A leucine on a helix, with a second leucine right beside it, marks this site on the nucleoside triphosphatase YtkD from Brockia lithotrophica. A loop and the edge of a strand lie nearby.

The target sequence: MYPHTFSDRLGNRIELVWEESGKGLPPEAPTDVLVVPQLGRGLVFTRHRTRGIELPGGKIHPGEPPLLAAAREAYEEAGISFRALRRIGAYRIRAPEGTLLHVKIVFWGEVDALLPFPAASDGLEALVYPEPPSPPLPVPPFSPYLGDDLYAHILTYGRKKGWLPP

The starting binder, a nanobody: EVQLVESGGGLVQPGGSLRLSCAASGSNLSDNLVAWYRQAPGKGRELVAGIDGGSGSPYADSVKGRFTISRDNAKNTLYLQMNSLRPEDTAVYYCAFFDEDPEEGIVLFYWGQGTLVTVSS

Predicted complex (target, then binder):
């Protein structure tokens, strides 16, 4: 099964692979995580003051297992506590000239609770969408960095797995 | 069924020490990611320290050099040695077990009931 390849808004090449594709995850060390937090029939997003609404994620700390990075980022950005996490895939971000910029592990999470997190944090807010918003996502308020192609692939994957309703 | 039972919490003066224990049953801790979390009043659960099966033991910056996580695989028990305790360490401490389901690759989160640590003059 071949990876999905598309461009982001900045002209970077996105090379997405699902874990069950038979190719396995990228061999490069992961640099970041992206989390798809499912609550009931919907998804939980975070709103950044400057970037807009996006899925939780961020850099993996030195020595930090990607699973713990996913849980940490979702808590820090949206107050999310998970019942379960699944590693579902990864994507590489390449600059137009071919330089590998990021390797991001994608997790699908079953949200257990939305917990309070510091009110004084950088204007971050948890946003619950009772049903996943449909692509194309309006910009604003959504982050241009979320990317409609990436998000659409994520929704398709969740629907194929039976985690999201058709 | 996985069960996690924490013990060792209590009231301690600033600068004191406590050792928390988490006894596990229903699954083997040795092959899985395990961690201590804490929840202070008015806050969510934050990672304190973790052990994966291989490389690092991540620690929250606020506890580095003071807390040590360890695991006794023969006793199926996770420990947290807490030294130089401060009032801001006051929290309910939870043992967390991240059980990978070999069928689907899902990682299920199991939590203990928690043990209260109070650091007060």

All structures and binding effects described here are computed, and none is measured. Residues are numbered sequentially along each chain, not by an antibody scheme.

Initially, the binder's Leu33 in CDR1 and Phe98 in CDR3 rest on those target leucines, Leu67 and Leu68. CDR2 meets the target loop at Pro65, while CDR3 runs along the strand from Phe82 to Arg86. Each variant is made from the best design so far, called the parent sequence.

## Phe98→Tyr

What does Phe98→Tyr do in CDR3? Predicted binding is reduced. Phenylalanine lies against the target's Leu67 and Leu68, whereas the variant cannot be placed reliably. Burying a hydroxyl among leucines may be costly.

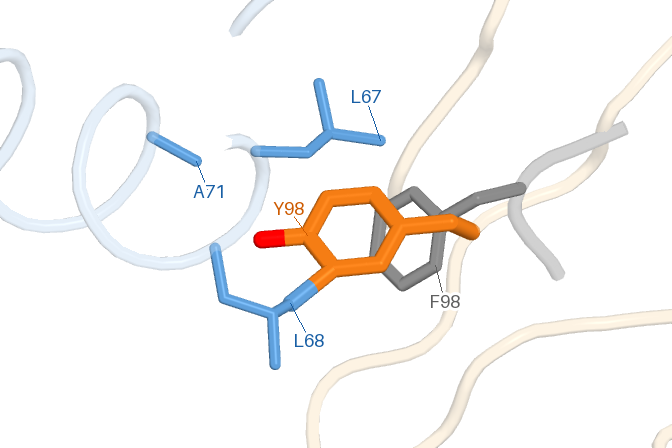
Phe98→Tyr near Leu67, Leu68 and Ala71, with the old side chain gray, the new one orange and target residues blue. Each close-up shows one of several predicted models, with close polar atoms joined by dashes; the text follows the consensus of the predictions, so the two can differ.

## Phe98→Pro/Phe109→Lys

How does CDR3 respond to Phe98→Pro/Phe109→Lys? The variant underperforms in silico, and its binding geometry is uncertain. It gives up both the ring on the target leucines and the ring covering the strand from Phe82 to Leu85. Either loss of hydrophobic surface could be responsible.

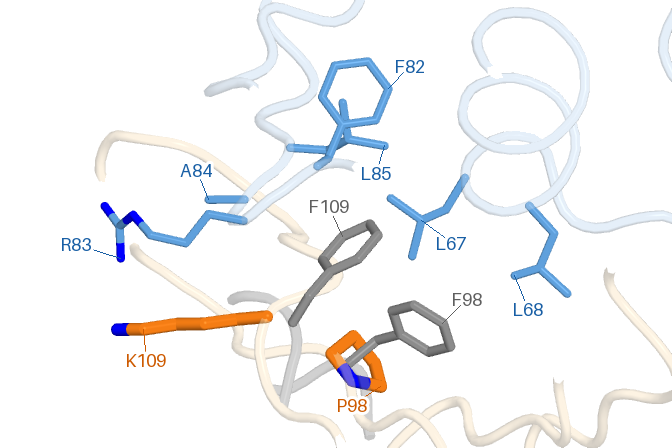
Phe98→Pro/Phe109→Lys laid onto the parent's pose, beside target Leu67, Leu68 and Phe82 through Leu85.

## Leu108→Met/Phe109→Glu

What about Leu108→Met/Phe109→Glu in the same loop? Computed binding goes down. The binder's Leu108 only grazes target Arg83 and Ala84, while Phe109 lies along the strand. No dependable complex emerges, but a charge beside the target's Phe82 and Leu85 seems the likelier problem.

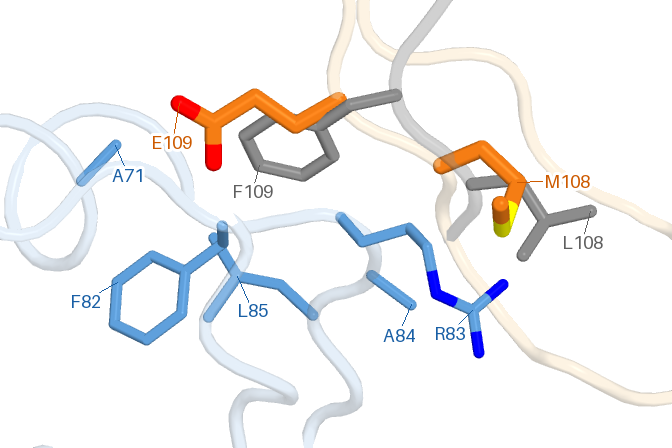
Leu108→Met/Phe109→Glu beside target Ala71 and Phe82 through Leu85.

## Phe98→Trp

How does a larger ring, Phe98→Trp, fare? It is expected to reduce affinity. The tryptophan's contacts are uncertain, though it may be too bulky for the space phenylalanine fills against target Leu67 and Leu68.

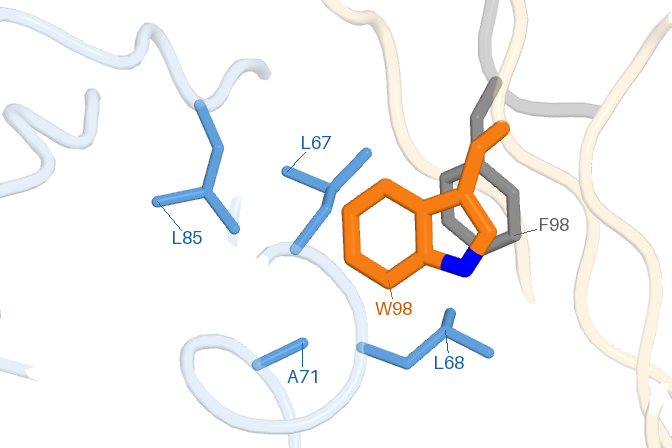
Phe98→Trp among target Leu67, Leu68, Ala71 and Leu85.

## Ile106→Val/Val107→Ile

What happens when CDR3 neighbours trade places in Ile106→Val/Val107→Ile? The modelled interface deteriorates. In the parent sequence, Ile106 touches target Ala84 and Arg86, and Val107 meets Leu67 while pairing with the backbone of Leu85. The variant has no trustworthy placement, so contacts cannot explain the result.

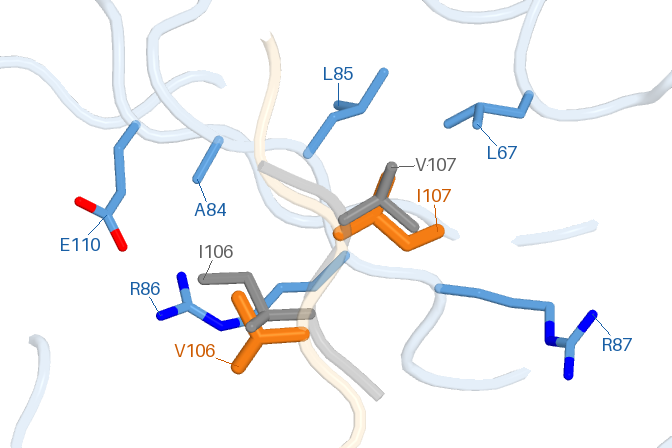
Ile106→Val/Val107→Ile near target Leu67 and Ala84 through Arg87.

## Val107→Asn/Phe109→Ile

Where does Val107→Asn/Phe109→Ile lead? Predicted binding is improved, and this variant becomes the parent sequence. Like valine, Asn107 touches target Leu67 and keeps the backbone hydrogen bond to Leu85. Ile109 covers less of the strand than phenylalanine, but still meets target Leu85 and pairs with the backbone of Arg83.

Meanwhile, the binder's framework Tyr37 settles against target Leu68 and Arg72, hydrogen bonding to the Leu68 backbone. The two mutations may let the nanobody seat differently, though neither can be credited alone.

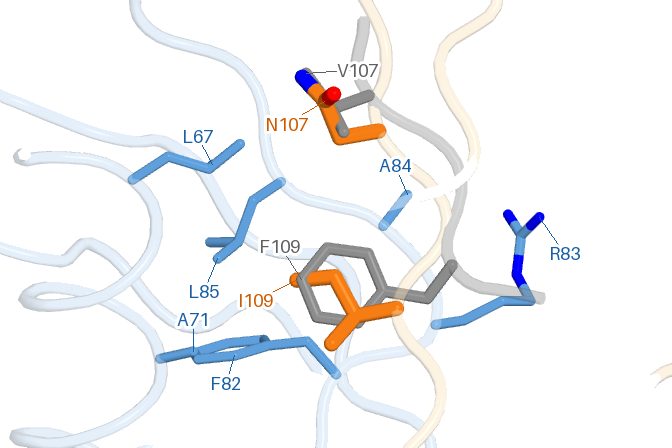
Val107→Asn/Phe109→Ile beside target Leu67, Ala71 and Phe82 through Leu85.

## Leu108→Asp/Ile109→Tyr

What follows from Leu108→Asp/Ile109→Tyr? Computed binding drops sharply. The parent's leucine rests on target Arg83 and Ala84, and its isoleucine on Leu85, but the variant finds no convincing orientation. Added polarity, or tyrosine's bulk, may disturb the pairing with the strand.

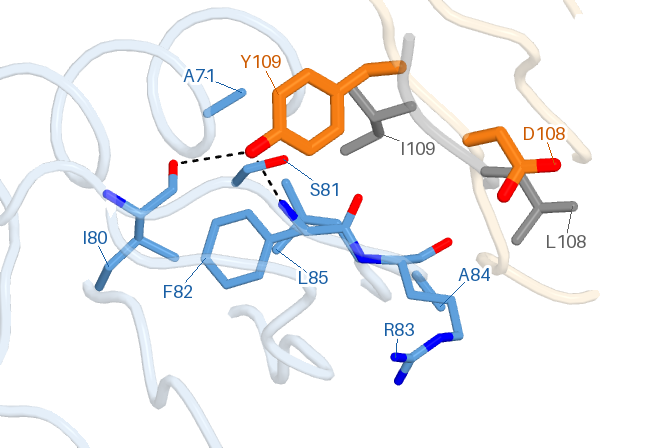
Leu108→Asp/Ile109→Tyr along target Ile80 through Leu85.

## Pro58→Tyr/Pro102→Glu

What comes of replacing prolines in CDR2 and CDR3 with Pro58→Tyr/Pro102→Glu? The variant outperforms the parent sequence in silico and takes its place. Where the parent's Pro58 touches target Gly63, Tyr58 lies against His61 and Glu64 and hydrogen bonds to His61. Binder position 102 has no consistent contact before or after, making tyrosine the more plausible contributor.

Elsewhere, binder Tyr37 loses its contacts, Leu47 meets target Leu68, and Ile109 gains packing against target Phe82 and Arg83.

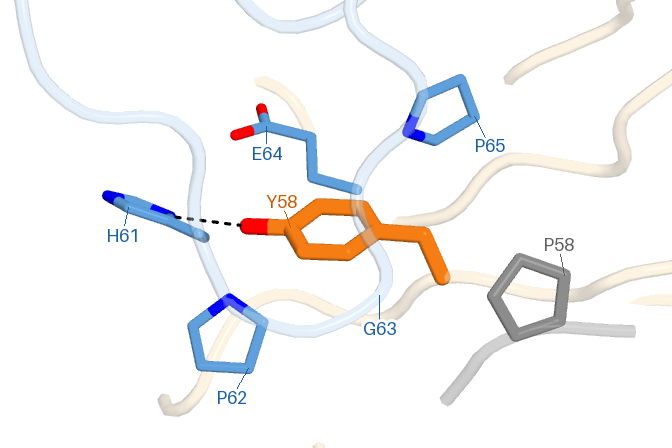
Pro58→Tyr beside the target loop from His61 to Pro65.

## Tyr58→Asn/Gly105→Gln

How do two amides, Tyr58→Asn/Gly105→Gln, compare? Predicted binding is reduced. Asn58 touches only target Gly63, giving up His61 and Glu64, probably because it lacks tyrosine's reach. In CDR3, Gln105 merely brushes target Arg86, as glycine does.

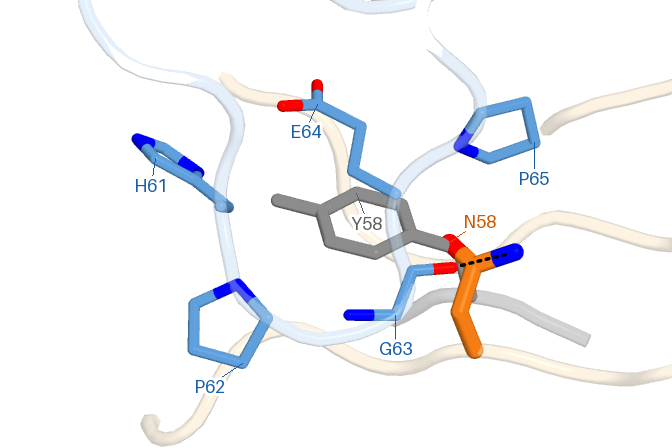
Tyr58→Asn next to target His61 through Pro65.

## Val34→Leu/Leu108→Tyr

What is the effect of Val34→Leu/Leu108→Tyr? Computed binding goes up substantially, and both mutations are carried forward. Tyr108 sits against target Ala84, which leucine only skims in this parent. Position 34 in CDR1 makes no lasting target contact with either side chain, though it could influence the nanobody's own packing. These modest contact changes do not fully explain so large a gain.

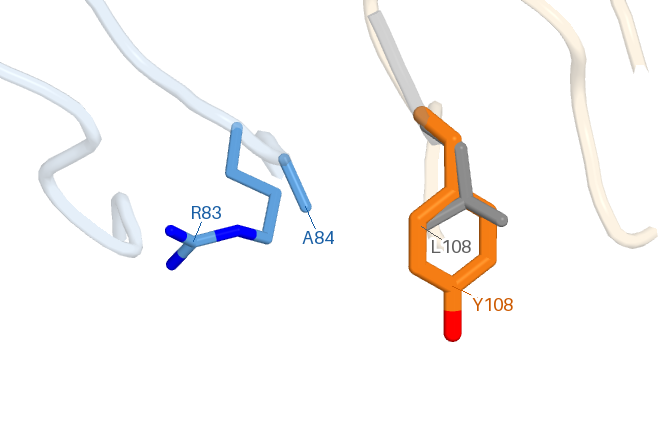
Leu108→Tyr beside target Arg83 and Ala84.

## Gly50→Phe/Tyr108→Leu

What if CDR2 gains a ring and CDR3 sheds one, through Gly50→Phe/Tyr108→Leu? The modelled interface deteriorates markedly. Glycine hardly reaches target Leu68, whereas Phe50 presses on both Leu68 and Pro65. Leu108 retains the contact with target Ala84.

However, binder Tyr58 loses its hydrogen bond and packing with target His61, and binder Leu33 leaves Leu67. The new ring may wedge its neighbours away, although reverting position 108 could also contribute.

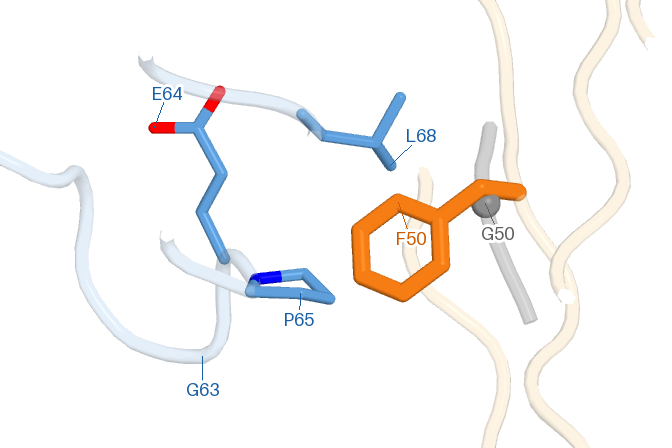
Gly50→Phe near target Gly63, Glu64, Pro65 and Leu68.

## Phe98→His/Asn107→Pro

How does Phe98→His/Asn107→Pro play out? It is expected to reduce affinity considerably. His98 keeps target Leu67 but loses Leu68, while Pro107 trades target Leu67 for Arg86 and preserves the backbone bond to Leu85.

Binder Ile106 picks up the target's Leu85, Trp108 and Glu110, but binder Ile109 slips off Leu85 and framework Arg45 parts from target Tyr75. The new strand contacts apparently cannot make up for poorer coverage of the helix.

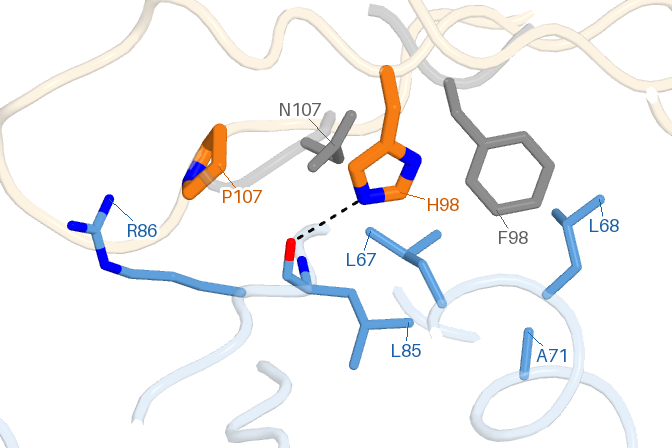
Phe98→His/Asn107→Pro with target Leu67, Leu68, Ala71, Leu85 and Arg86.

## Gly105→Pro/Ile109→Thr

What does Gly105→Pro/Ile109→Thr bring? The variant underperforms by a wide margin in silico. Where glycine makes only glancing contact, Pro105 meets target Glu19 and pairs with the backbone of Arg87. Binder Glu104 also gains a salt bridge to target Arg86.

Thr109 keeps its backbone pairing and adds hydrogen bonds to the backbone of target Phe82 and Arg83, but isoleucine's packing on Phe82 and Leu85 disappears. Polar groups must shed water to interact, so the new bonds may not repay that loss. Proline could also strain the loop.

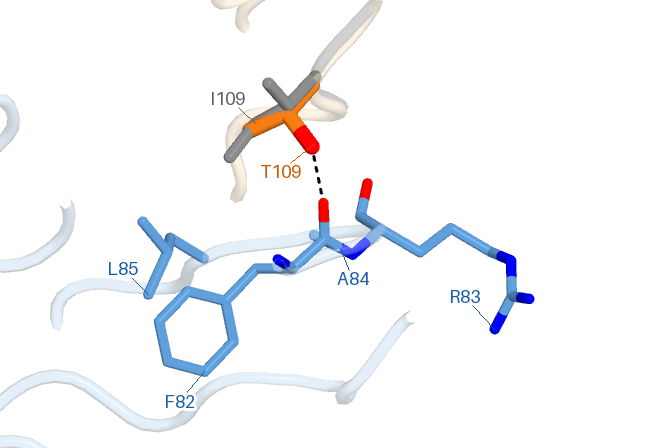
Ile109→Thr beside target Phe82 through Leu85.

## Phe98→Gly

What happens when Phe98→Gly removes the side chain? Predicted binding is greatly reduced. Glycine leaves target Leu67 and Leu68 without the ring, and the nanobody shifts. Binder Leu33, Ile106 and Ile109 lose touch with target Leu68, Ala84 and Phe82 respectively, suggesting that phenylalanine helps position the wider interface.

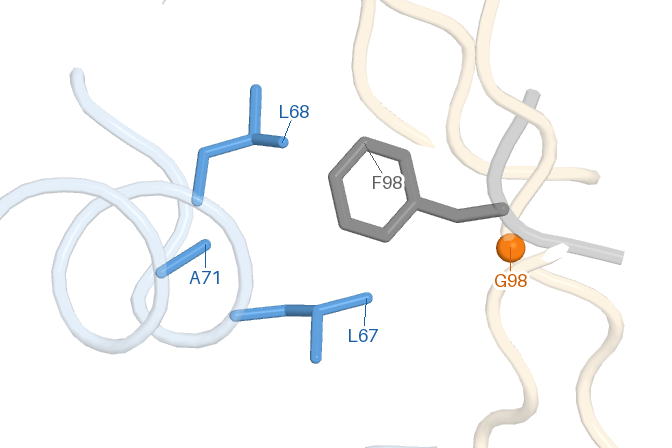
Phe98→Gly near target Leu67, Leu68 and Ala71.

## Leu33→Ile

How does a change of branching in CDR1, Leu33→Ile, turn out? The modelled interface improves, and the mutation is kept. Isoleucine stays on target Leu67 and Leu68 while giving up Pro65. Its shape may suit the leucines better, but the contacts alone do not explain the gain.

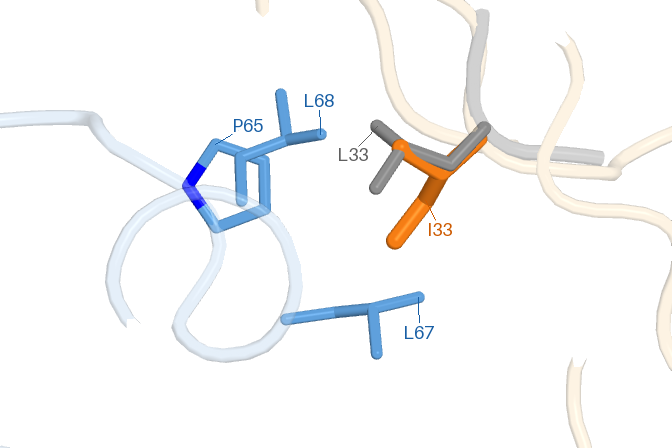
Leu33→Ile beside target Pro65, Leu67 and Leu68.

## What this target wants

The best design carries Leu33→Ile/Val34→Leu/Pro58→Tyr/Pro102→Glu/Val107→Asn/Leu108→Tyr/Phe109→Ile. It far outperforms the starting nanobody in silico, with a confidently predicted interface.

Its sequence: EVQLVESGGGLVQPGGSLRLSCAASGSNLSDNILAWYRQAPGKGRELVAGIDGGSGSYYADSVKGRFTISRDNAKNTLYLQMNSLRPEDTAVYYCAFFDEDEEEGINYIYWGQGTLVTVSS

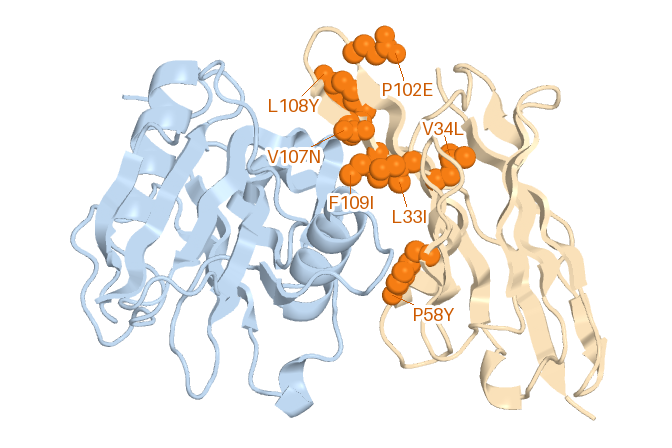
The final complex, with the target pale blue, the binder pale orange and side chains that differ from the start as orange spheres.

The predictions favor closely fitted hydrophobic cover for target Leu67 and Leu68, built around binder Phe98 and Ile33 and supported by Ala35 and Leu47. Position 98 gives the clearest evidence, since tyrosine, tryptophan and glycine each lower computed binding on their own. Farther along the helix, framework Arg45 meets target Tyr75.

Along the strand, they favor backbone pairing from binder positions 107 and 109 to target Leu85 and Arg83, with Ile106 and Tyr108 against Ala84 and a nonpolar Ile109 against Phe82 and Leu85. At the loop, they favor a long, hydrogen-bonding aromatic, binder Tyr58, that reaches target His61. These preferences come from paired mutations and are less certain.

With the same caution, the predictions argue against charged or polar side chains at binder position 109, a bulky ring at 50, and proline at 105 or 107. Above all, they favor preserving the packing on both helix and strand over adding contacts at its expense.